Side-chain swaps in a helical minibinder against proteasome subunit beta

Target, proteasome subunit beta: MVASHGMTGMLGEDGIHIDMNHLKSGEVNLGTSIMAINFKDGVILGADSRTTTGAYIANRVTDKLTQVHDTIWCCRSGSAADTQAVADIVSYHLNMYSIVNNEPPSTQVAAALFQELCYENKDMLSAGIIIAGYDPRHGGQVYSIPLGGSLHKQAYSIGGSGSTYIYGYCDANWKENMTEEEGVEFVRGALREAIKWDGSSGGVIRMVVLTKNGAQRHLYLPDNGYTAPGRTN

Starting binder: DDEDDDRDDLELMELIAFMYAVAAAQLRAARRAPPTDDIRKLIPELLEWLAALRRMYERVRRRLERRRRRRRQQ

Backbone model:
């Protein structure tokens, strides 16, 4: 990315910035199944955990759900390096801006910054990103940025290669104002189907439920579906 | 609505302007530092980043102006 070097600070505590000008053959691909939804009390983000290099599985327990601010998270798909670099730029600037202004950024402004970065670099950037956040004024909000860098506000969004297998599931089971239990089961069911049919998706299901009370992580293992609260990989 | 969109664009412009100020300060510091290989590589990267931030700012500003002009003509 031609603009990424402005984020490559000197080595320091929290000022690490990823050089977005590098692209390599053998690049790690996040794939593949990501989604976020609005529900009655906020948003839920979900993802599979597989990454690949070509056809080879590089990691079975990747965390594609990335926090960029206290109540603003994203789902990353596409290039692992590209999407991490964009998320790092956004997180750094949202944190600095909120400290200087003594107020949290809105979900919309975070999504819009993601969108401007993706658009500015669309020829070199392989990134499909879903942004989800919560604030008391607007409640839960979901935005998607497909390849090309347009910005779409949605009730829910699905992305990555696995999404092609779950359009029917989502259309049949979606409803407005789901409870937390309904939303968690909706996301888990959709991602289970995506993992079942998409060879690029797999591993565990990671989920974040974000409400006025903060973020709560869930982890669902492929063989039994039970996960103790707070367990992460 | 158009008024919420205006507020959102103004907030985004303020954020981009803040990012620009940070990058400009980094550039000034880099120009005063001893010219190591790292500093020599950093300066053109910061210049490119400042140019990108200016393009982002102008794109948002033009969007805001078009929406305001449309509203005045209604």
């Amino acid at each position: 990315m031609v603009a990424s070097h402005g984020m490559t600070g000197m080595l320091g505590e929290d000022g690490i910035h990823i050089d977005m000008n590098h692209l390599k053959s053998g690049e790690v691909n996040l794939g593949t199944s990501i989604m976020a939804i609005n529900f009655k009390d906020g948003v839920i983000l979900g993802a599979d955990s597989r990454t690949t290099t070509g056809a080879y599985i590089a990691n079975r327990v990747t965390d594609k759900l990335t926090q960029v601010h206290d109540t603003i998270w994203c789902c990353r798909s596409g290039s692992a390096a590209d999407t991490q670099a964009v998320a790092d730029i956004v997180s750094y600037h949202l944190n600095m801006y909120s400290i200087v202004n003594n107020e949290p950024p809105s979900t919309q402004v975070a999504a819009a910054l993601f969108q401007e970065l993706c658009y500015e670099n669309k020829d070199m950037l392989s990134a499909g990103i879903i942004i989800a956040g919560y604030d008391p004024r607007h409640g839960g909000q979901v935005y998607s940025i497909p390849l090309g860098g347009s910005l779409h506000k949605q009730a829910y969004s699905i992305g990555g290669s696995g999404s092609t297998y779950i359009y029917g599931y989502c259309d049949a089971n979606w409803k407005e104002n789901m409870t937390e239990e309904e939303g968690v089961e909706f996301v888990r069911g959709a991602l289970r189907e995506a993992i079942k049919w998409d060879g690029s998706s797999g591993g565990v299901i990671r989920m974040v439920v974000l409400t006025k009370n903060g973020a709560q992580r869930h982890l669902y293992l492929p063989d039994n579906g039970y996960t103790a609260p707070g367990r992460t990989n | 609505d158009d008024e919420d969109d205006d507020r959102d664009d103004l907030e985004l412009m303020e954020l981009i302007a803040f990012m620009y100020a940070v990058a400009a300060a980094q550039l000034r510091a880099a120009r005063r530092a001893p010219p190591t290989d790292d500093i020599r590589k950093l300066i053109p990267e910061l210049l490119e980043w400042l140019a990108a931030l200016r393009r982002m700012y102008e794109r948002v500003r033009r969007r805001l102006e078009r929406r305001r002009r449309r509203r005045r003509q209604q």

The site is a largely helical surface of the target. The binder's first helix lays L12, L15, F18 and M19 across a patch formed by target H93, M96, Y97, V100, V109, A112 and L113. Its second helix sets W49 against target M7 and L117, and presents R55, R59 and R63 to the acidic target pair E116 and E120. Every structure and binding outcome described here comes from computational prediction, not from measurement.

All swaps are in the binder. Each variant is made from, and compared with, the working design, meaning the best design up to that point.

1. The variant with E14M, P44S and R59K is predicted to bind much more weakly than the starting design. It has no reliable placement on the target, so only the old contacts offer clues. Methionine cannot reproduce the hydrogen bond from E14 to target Y97, and lysine may bridge target E116 and E120 less well than arginine's broad charged group. P44 has no consistent contact to lose.

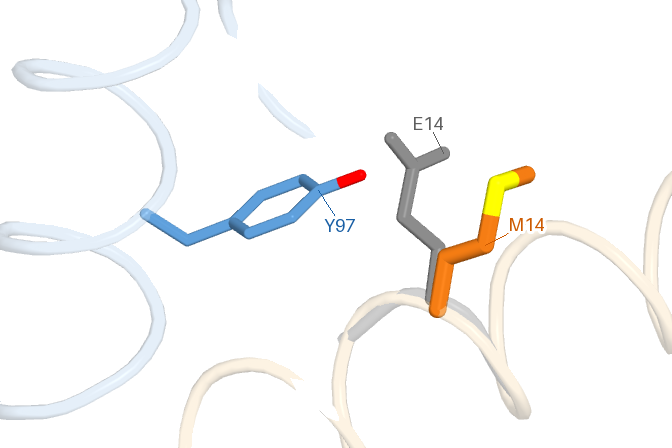
E14M near target Y97, overlaid on the earlier pose, with the old side chain gray, the new one orange and target residues blue. The close-ups each come from a single predicted structure, whose polar contacts are dashed; some don't hold up in repeat predictions, and the text doesn't count them.

2. D8N with E45S gives a better predicted binder. N8 rests against target Q108 as D8 does, while position 45 trades a glancing contact with target T8 for one with H5. Binder W49 moves from target M7 to I89. Both swaps remove negative charge, which may suit a site bearing acidic residues, but the contacts offer no clear explanation. This variant becomes the working design.

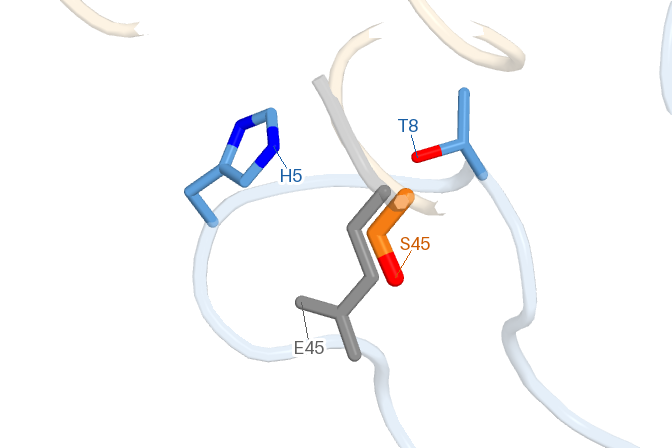
E45S with target H5 and T8.

3. With S45T, W49K and R55N, the binder is predicted to bind far more weakly, and its position becomes uncertain. W49K puts a charge where a large ring meets nonpolar target I89 and L117, and R55N gives up the salt bridge to target E120. Either seems costlier than adding a methyl group at peripheral position 45.

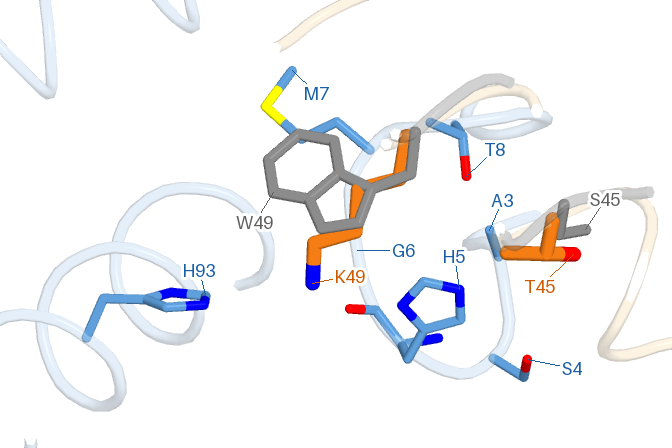
W49K and S45T overlaid on the earlier pose, near target H5, M7, T8 and H93.

4. L46V and E48R make a much poorer predicted binder. Neither original residue touches the target consistently, and afterwards V46 only grazes target L11. Yet the binder shifts: its N8 gains a hydrogen bond to target Q108, while its E11 loses the one it makes to target S106 in the working design. The cause may be indirect, since valine favors helices less than leucine does.

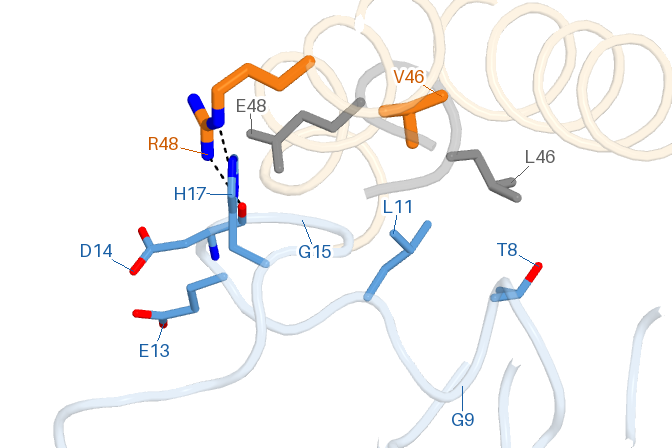
E48R and L46V near target G9, L11, E13 and D14.

5. Swapping in E11L and L46M is predicted to weaken binding greatly. Leucine keeps position 11 against target V109 but cannot hydrogen-bond to S106. M46 reaches target I16 and binder N8 bonds to target Q108, but in the shifted pose binder L12 leaves target V109 and W49 leaves target I89. The new contacts apparently do not repay these losses.

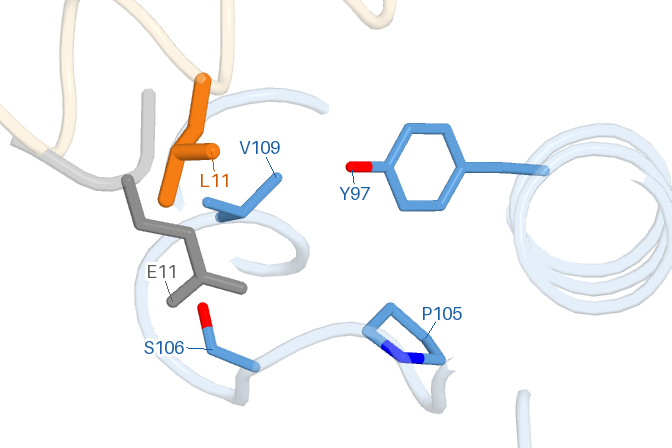
E11L with target Y97, P105, S106 and V109.

6. The combination N8Q, M19T and Q26H is a far poorer predicted binder, with no dependable pose. M19 lies against target H93 and L113, and the short, polar threonine probably cannot fill that space. N8Q lengthens a side chain beside target Q108, and Q26 has no regular partner here, although neither swap can be cleared of blame.

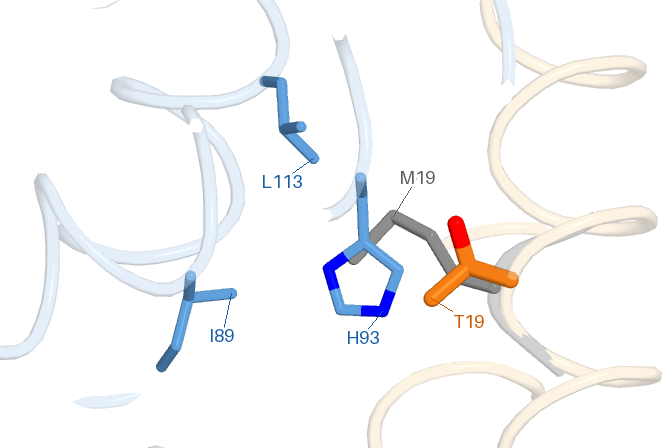
M19T overlaid on the earlier pose, with target I89, H93 and L113.

7. The variant carrying E14D, L42R and W49F is predicted to bind more tightly. Though shorter, binder D14 retains the hydrogen bond and contact with target Y97. R42 leaves target H5 and brushes target G9, L11, E13 and D14. Position 49 exchanges target I89 and L117 for M7, M10 and H93, where methionines and a histidine ring are plausible partners for phenylalanine. No swap can be credited alone, and all three enter the working design.

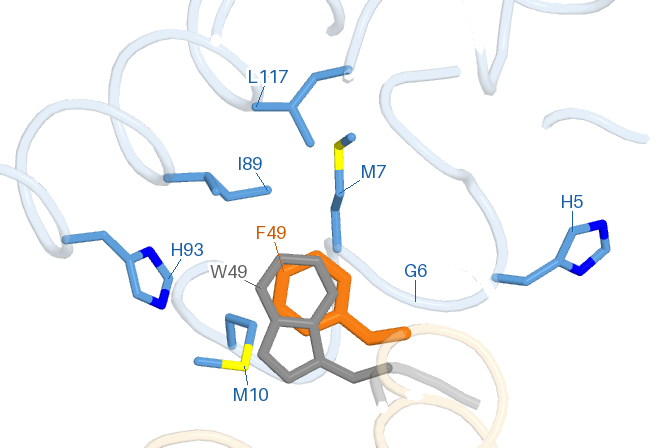
W49F among target M7, M10, I89, H93 and L117.

8. E11S, L15S and A52L together are predicted to bind much more weakly, and the model cannot place the binder reliably. L15 sits among target Y97, V109 and L113, where serine would probably leave a hole. Serine may also be too short to repeat the hydrogen bonds from E11 to target S106, and leucine at 52 could crowd target E120.

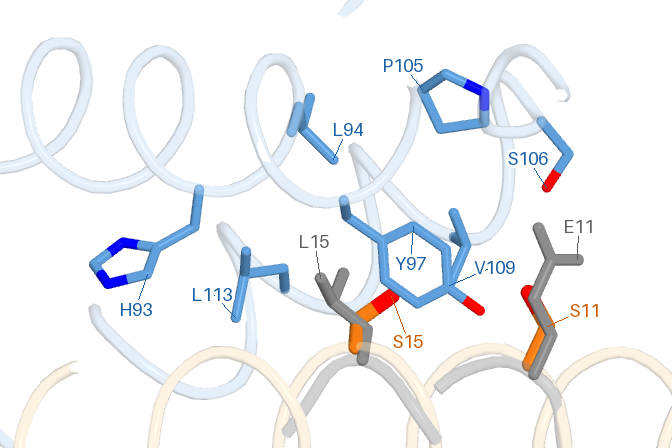
L15S and E11S overlaid on the earlier pose, with target Y97, S106, V109 and L113.

9. A much poorer predicted binder results from N8L, F18R and F49M. L8 adds contact with target V109, but R18 keeps only V100 of the target M96, Y97 and V100 patch, and M49 keeps only target M10. The pose shifts, bringing binder L15 to target H93 while E11 loses target S106 and V109 and binder D14 loses its bond to target Y97. Flexible chains seem poor substitutes for these rings.

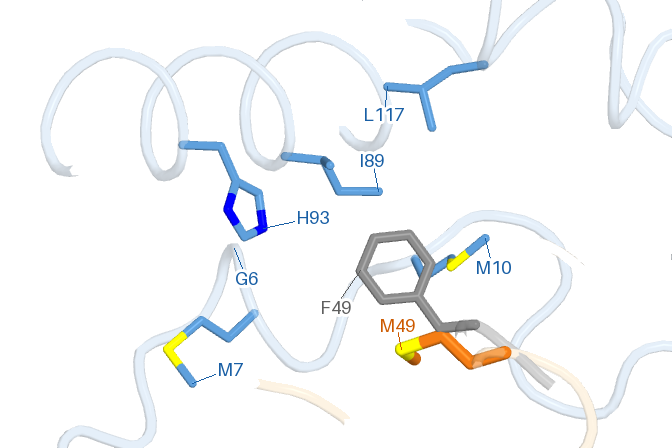
F49M with target M7, M10 and H93.

10. L15F paired with R55I is predicted to bind far more weakly, leaving no trustworthy pose. Phenylalanine stays nonpolar but may be too bulky for the space among target Y97, V109 and L113. Isoleucine cannot form a salt bridge with target E120, which could equally explain the drop.

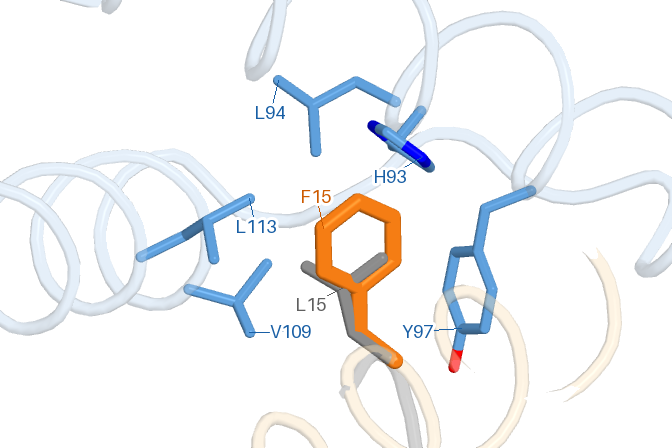
L15F overlaid on the earlier pose, with target Y97, V109 and L113.

11. Q26L and R59Y yield a far poorer predicted binder whose placement is unresolved. Q26 only skims target M10 and Y92, whereas R59 pairs with target E116 and E120 and leans on Y119. Tyrosine offers bulk but no positive charge, making that swap the likelier cause.

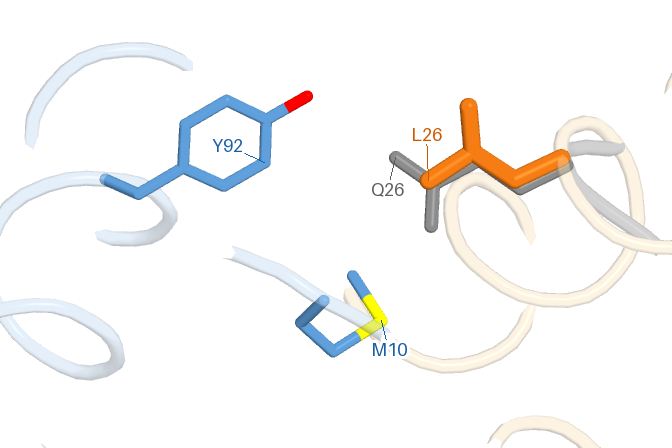
Q26L overlaid on the earlier pose, with target M10 and Y92.

12. With Q26F, L46N and R59N, predicted binding is much weaker, and no convincing pose emerges. Q26 and L46 have only marginal contacts, both near target M10. Asparagine at 59 is short and neutral, so it cannot supply the salt bridges to target E116 and E120.

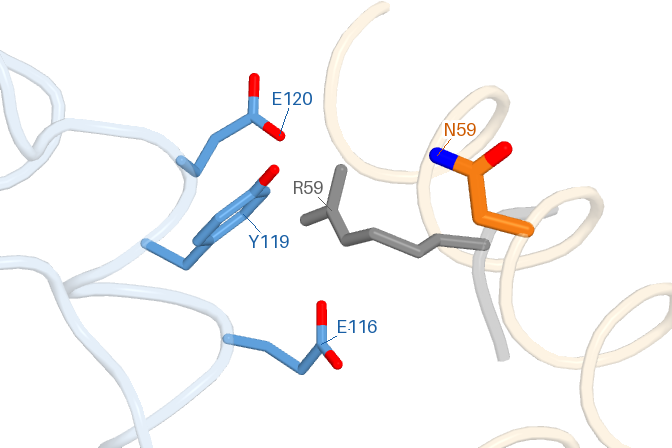
R59N overlaid on the earlier pose, with target E116, Y119 and E120.

13. The Q26N and F49L variant is predicted to bind much more weakly. L49 meets target L11 in place of M7, M10 and H93, and N26 settles against target M7. The displaced binder gains contact from L15 to target H93 and a salt bridge from R42 to target E13. However, its E11 and D14 lose their bonds to target S106 and Y97, and its L12 leaves target V109. Nonpolar character alone may not suffice at 49.

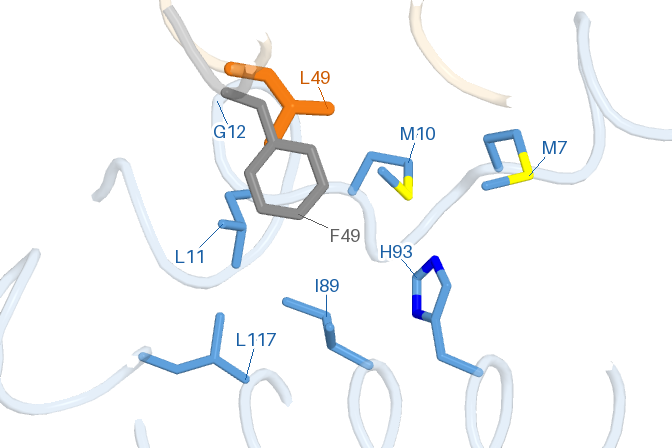
F49L with target M7, M10, L11 and H93.

14. L12F, Q26K and F49L give a much poorer predicted binder that cannot be positioned with confidence. L12 fits against target V109, A112 and L113, where a ring may be too large. Q26K adds charge at the rim. Because F49L also appears in variant 13, the loss need not come from position 12.

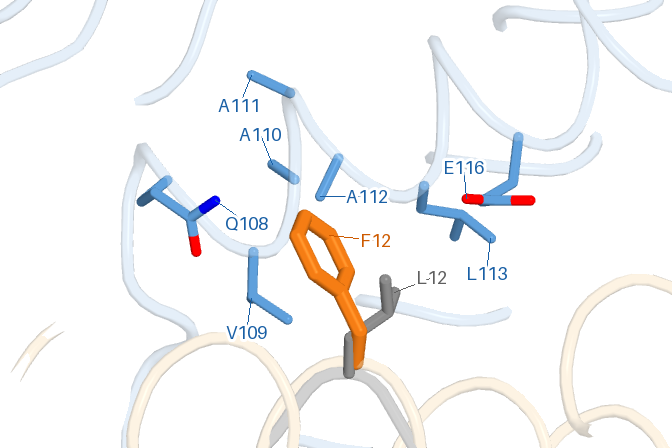
L12F overlaid on the earlier pose, with target V109, A112 and L113.

15. E11D, R28A and E48A are predicted to bind more weakly, though the drop is less severe than in variant 14. D11 still touches target V109 but makes no hydrogen bond to S106, and binder L12 slips off V109. Position 28 stays clear of the target and 48 remains marginal. Aspartate preserves the charge, so reach probably matters at 11.

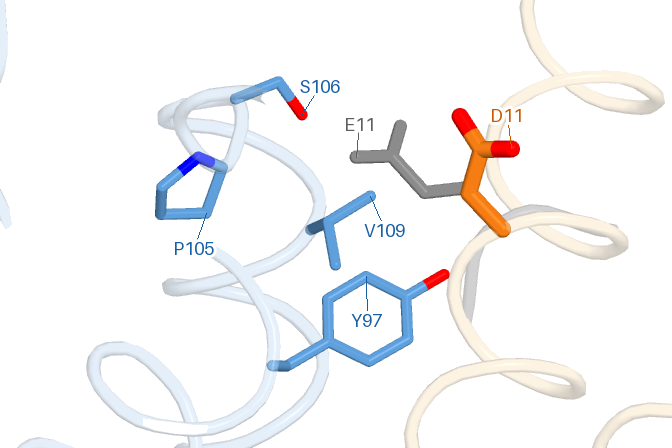
E11D with target S106 and V109.

16. L12M with R59Q is a far poorer predicted binder, lacking a credible pose. Methionine is nonpolar but may fit target V109, A112 and L113 less snugly than branched leucine. Glutamine can hydrogen-bond, yet has no charge to offer target E116 and E120.

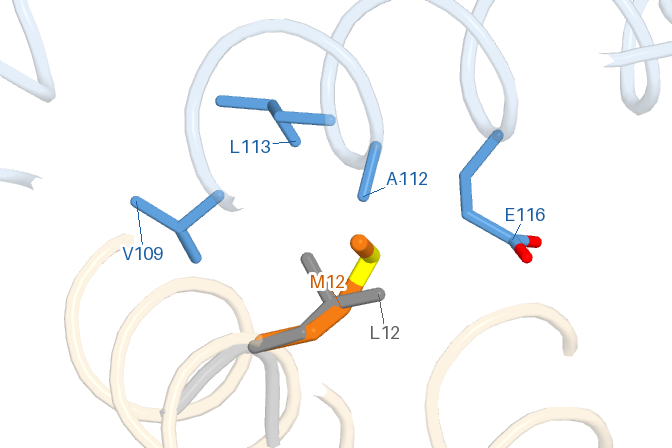
L12M overlaid on the earlier pose, with target V109, A112 and L113.

17. The variant with F18I, R42Y and F49Y is predicted to bind far more weakly. I18 keeps target Y97 and V100 but misses M96, and Y42 moves to target V2. Y49 hydrogen-bonds to target H93 and touches M7 and L11, giving up M10. As the pose shifts, binder E11 takes over target Y97 and binder D14 bonds to target N101 instead. The new hydrogen bonds apparently do not offset the altered fit.

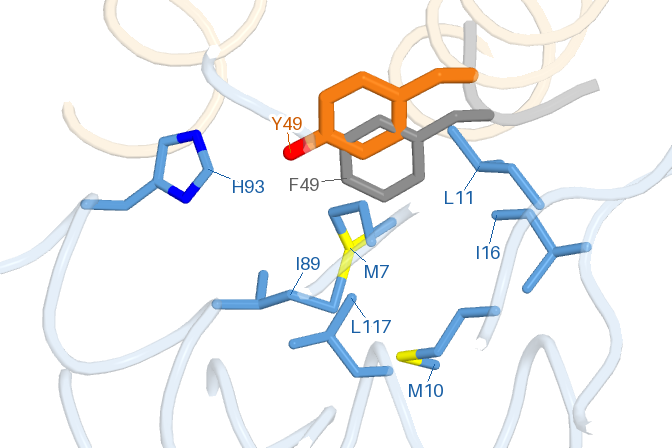
F49Y with target M7, M10, L11 and H93.

18. E11L, F18M and F49M produce a much poorer predicted binder. M18 preserves contact with target M96, Y97 and V100, but M49 holds only target M10 and binder L11 cannot bond to target S106. Binder D14 leaves target Y97, and L12 leaves target V109. Gains at the start of the helix, including a salt bridge from D4 to target R137 and a hydrogen bond from N8 to target Q108, seem insufficient.

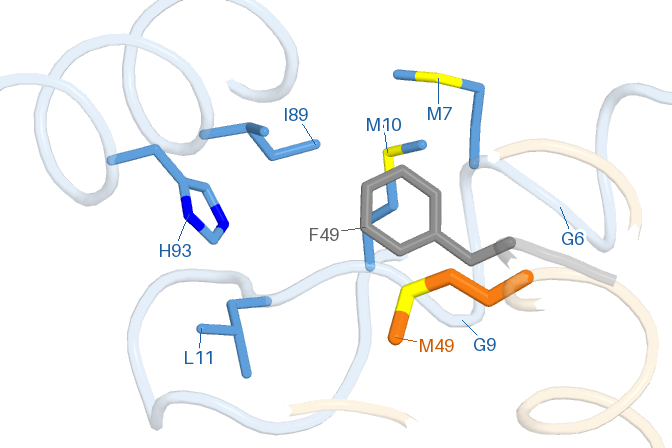
F49M with target M7, M10, L11 and H93.

The best design overall is variant 7, which carries D8N, E14D, L42R, E45S and W49F. It is predicted to bind much more tightly than the starting design, and its interface is modelled with confidence.

Final binder: DDEDDDRNDLELMDLIAFMYAVAAAQLRAARRAPPTDDIRKRIPSLLEFLAALRRMYERVRRRLERRRRRRRQQ

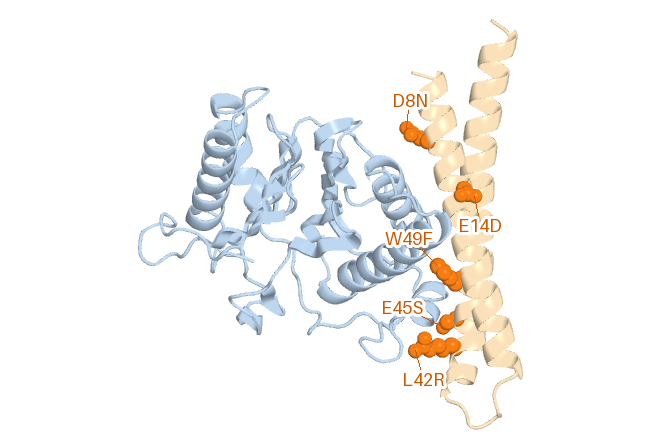
The final complex, with the target pale blue, the binder pale orange and side chains that differ from the start as orange spheres.

Since every variant combines swaps, preferences at single positions remain inferences. On the first helix, the predictions favor leucines at 12 and 15 against target V109 and L113, phenylalanine at 18 over target M96, Y97 and V100, and methionine at 19 beside target H93. They favor a full-length glutamate at 11 to reach target S106, while either aspartate or glutamate at 14 can bond to target Y97.

On the second helix, the predictions favor phenylalanine at 49 among target M7, M10 and H93, and arginines at 55 and 59 facing target E116 and E120. R63 adds to this charged contact but is never varied, and position 52 stays small. The changes to avoid, on this evidence, are replacing those arginines, resizing the leucines or making the nonpolar core polar, and gaining peripheral contacts at the expense of the hydrogen bonds to target S106 and Y97.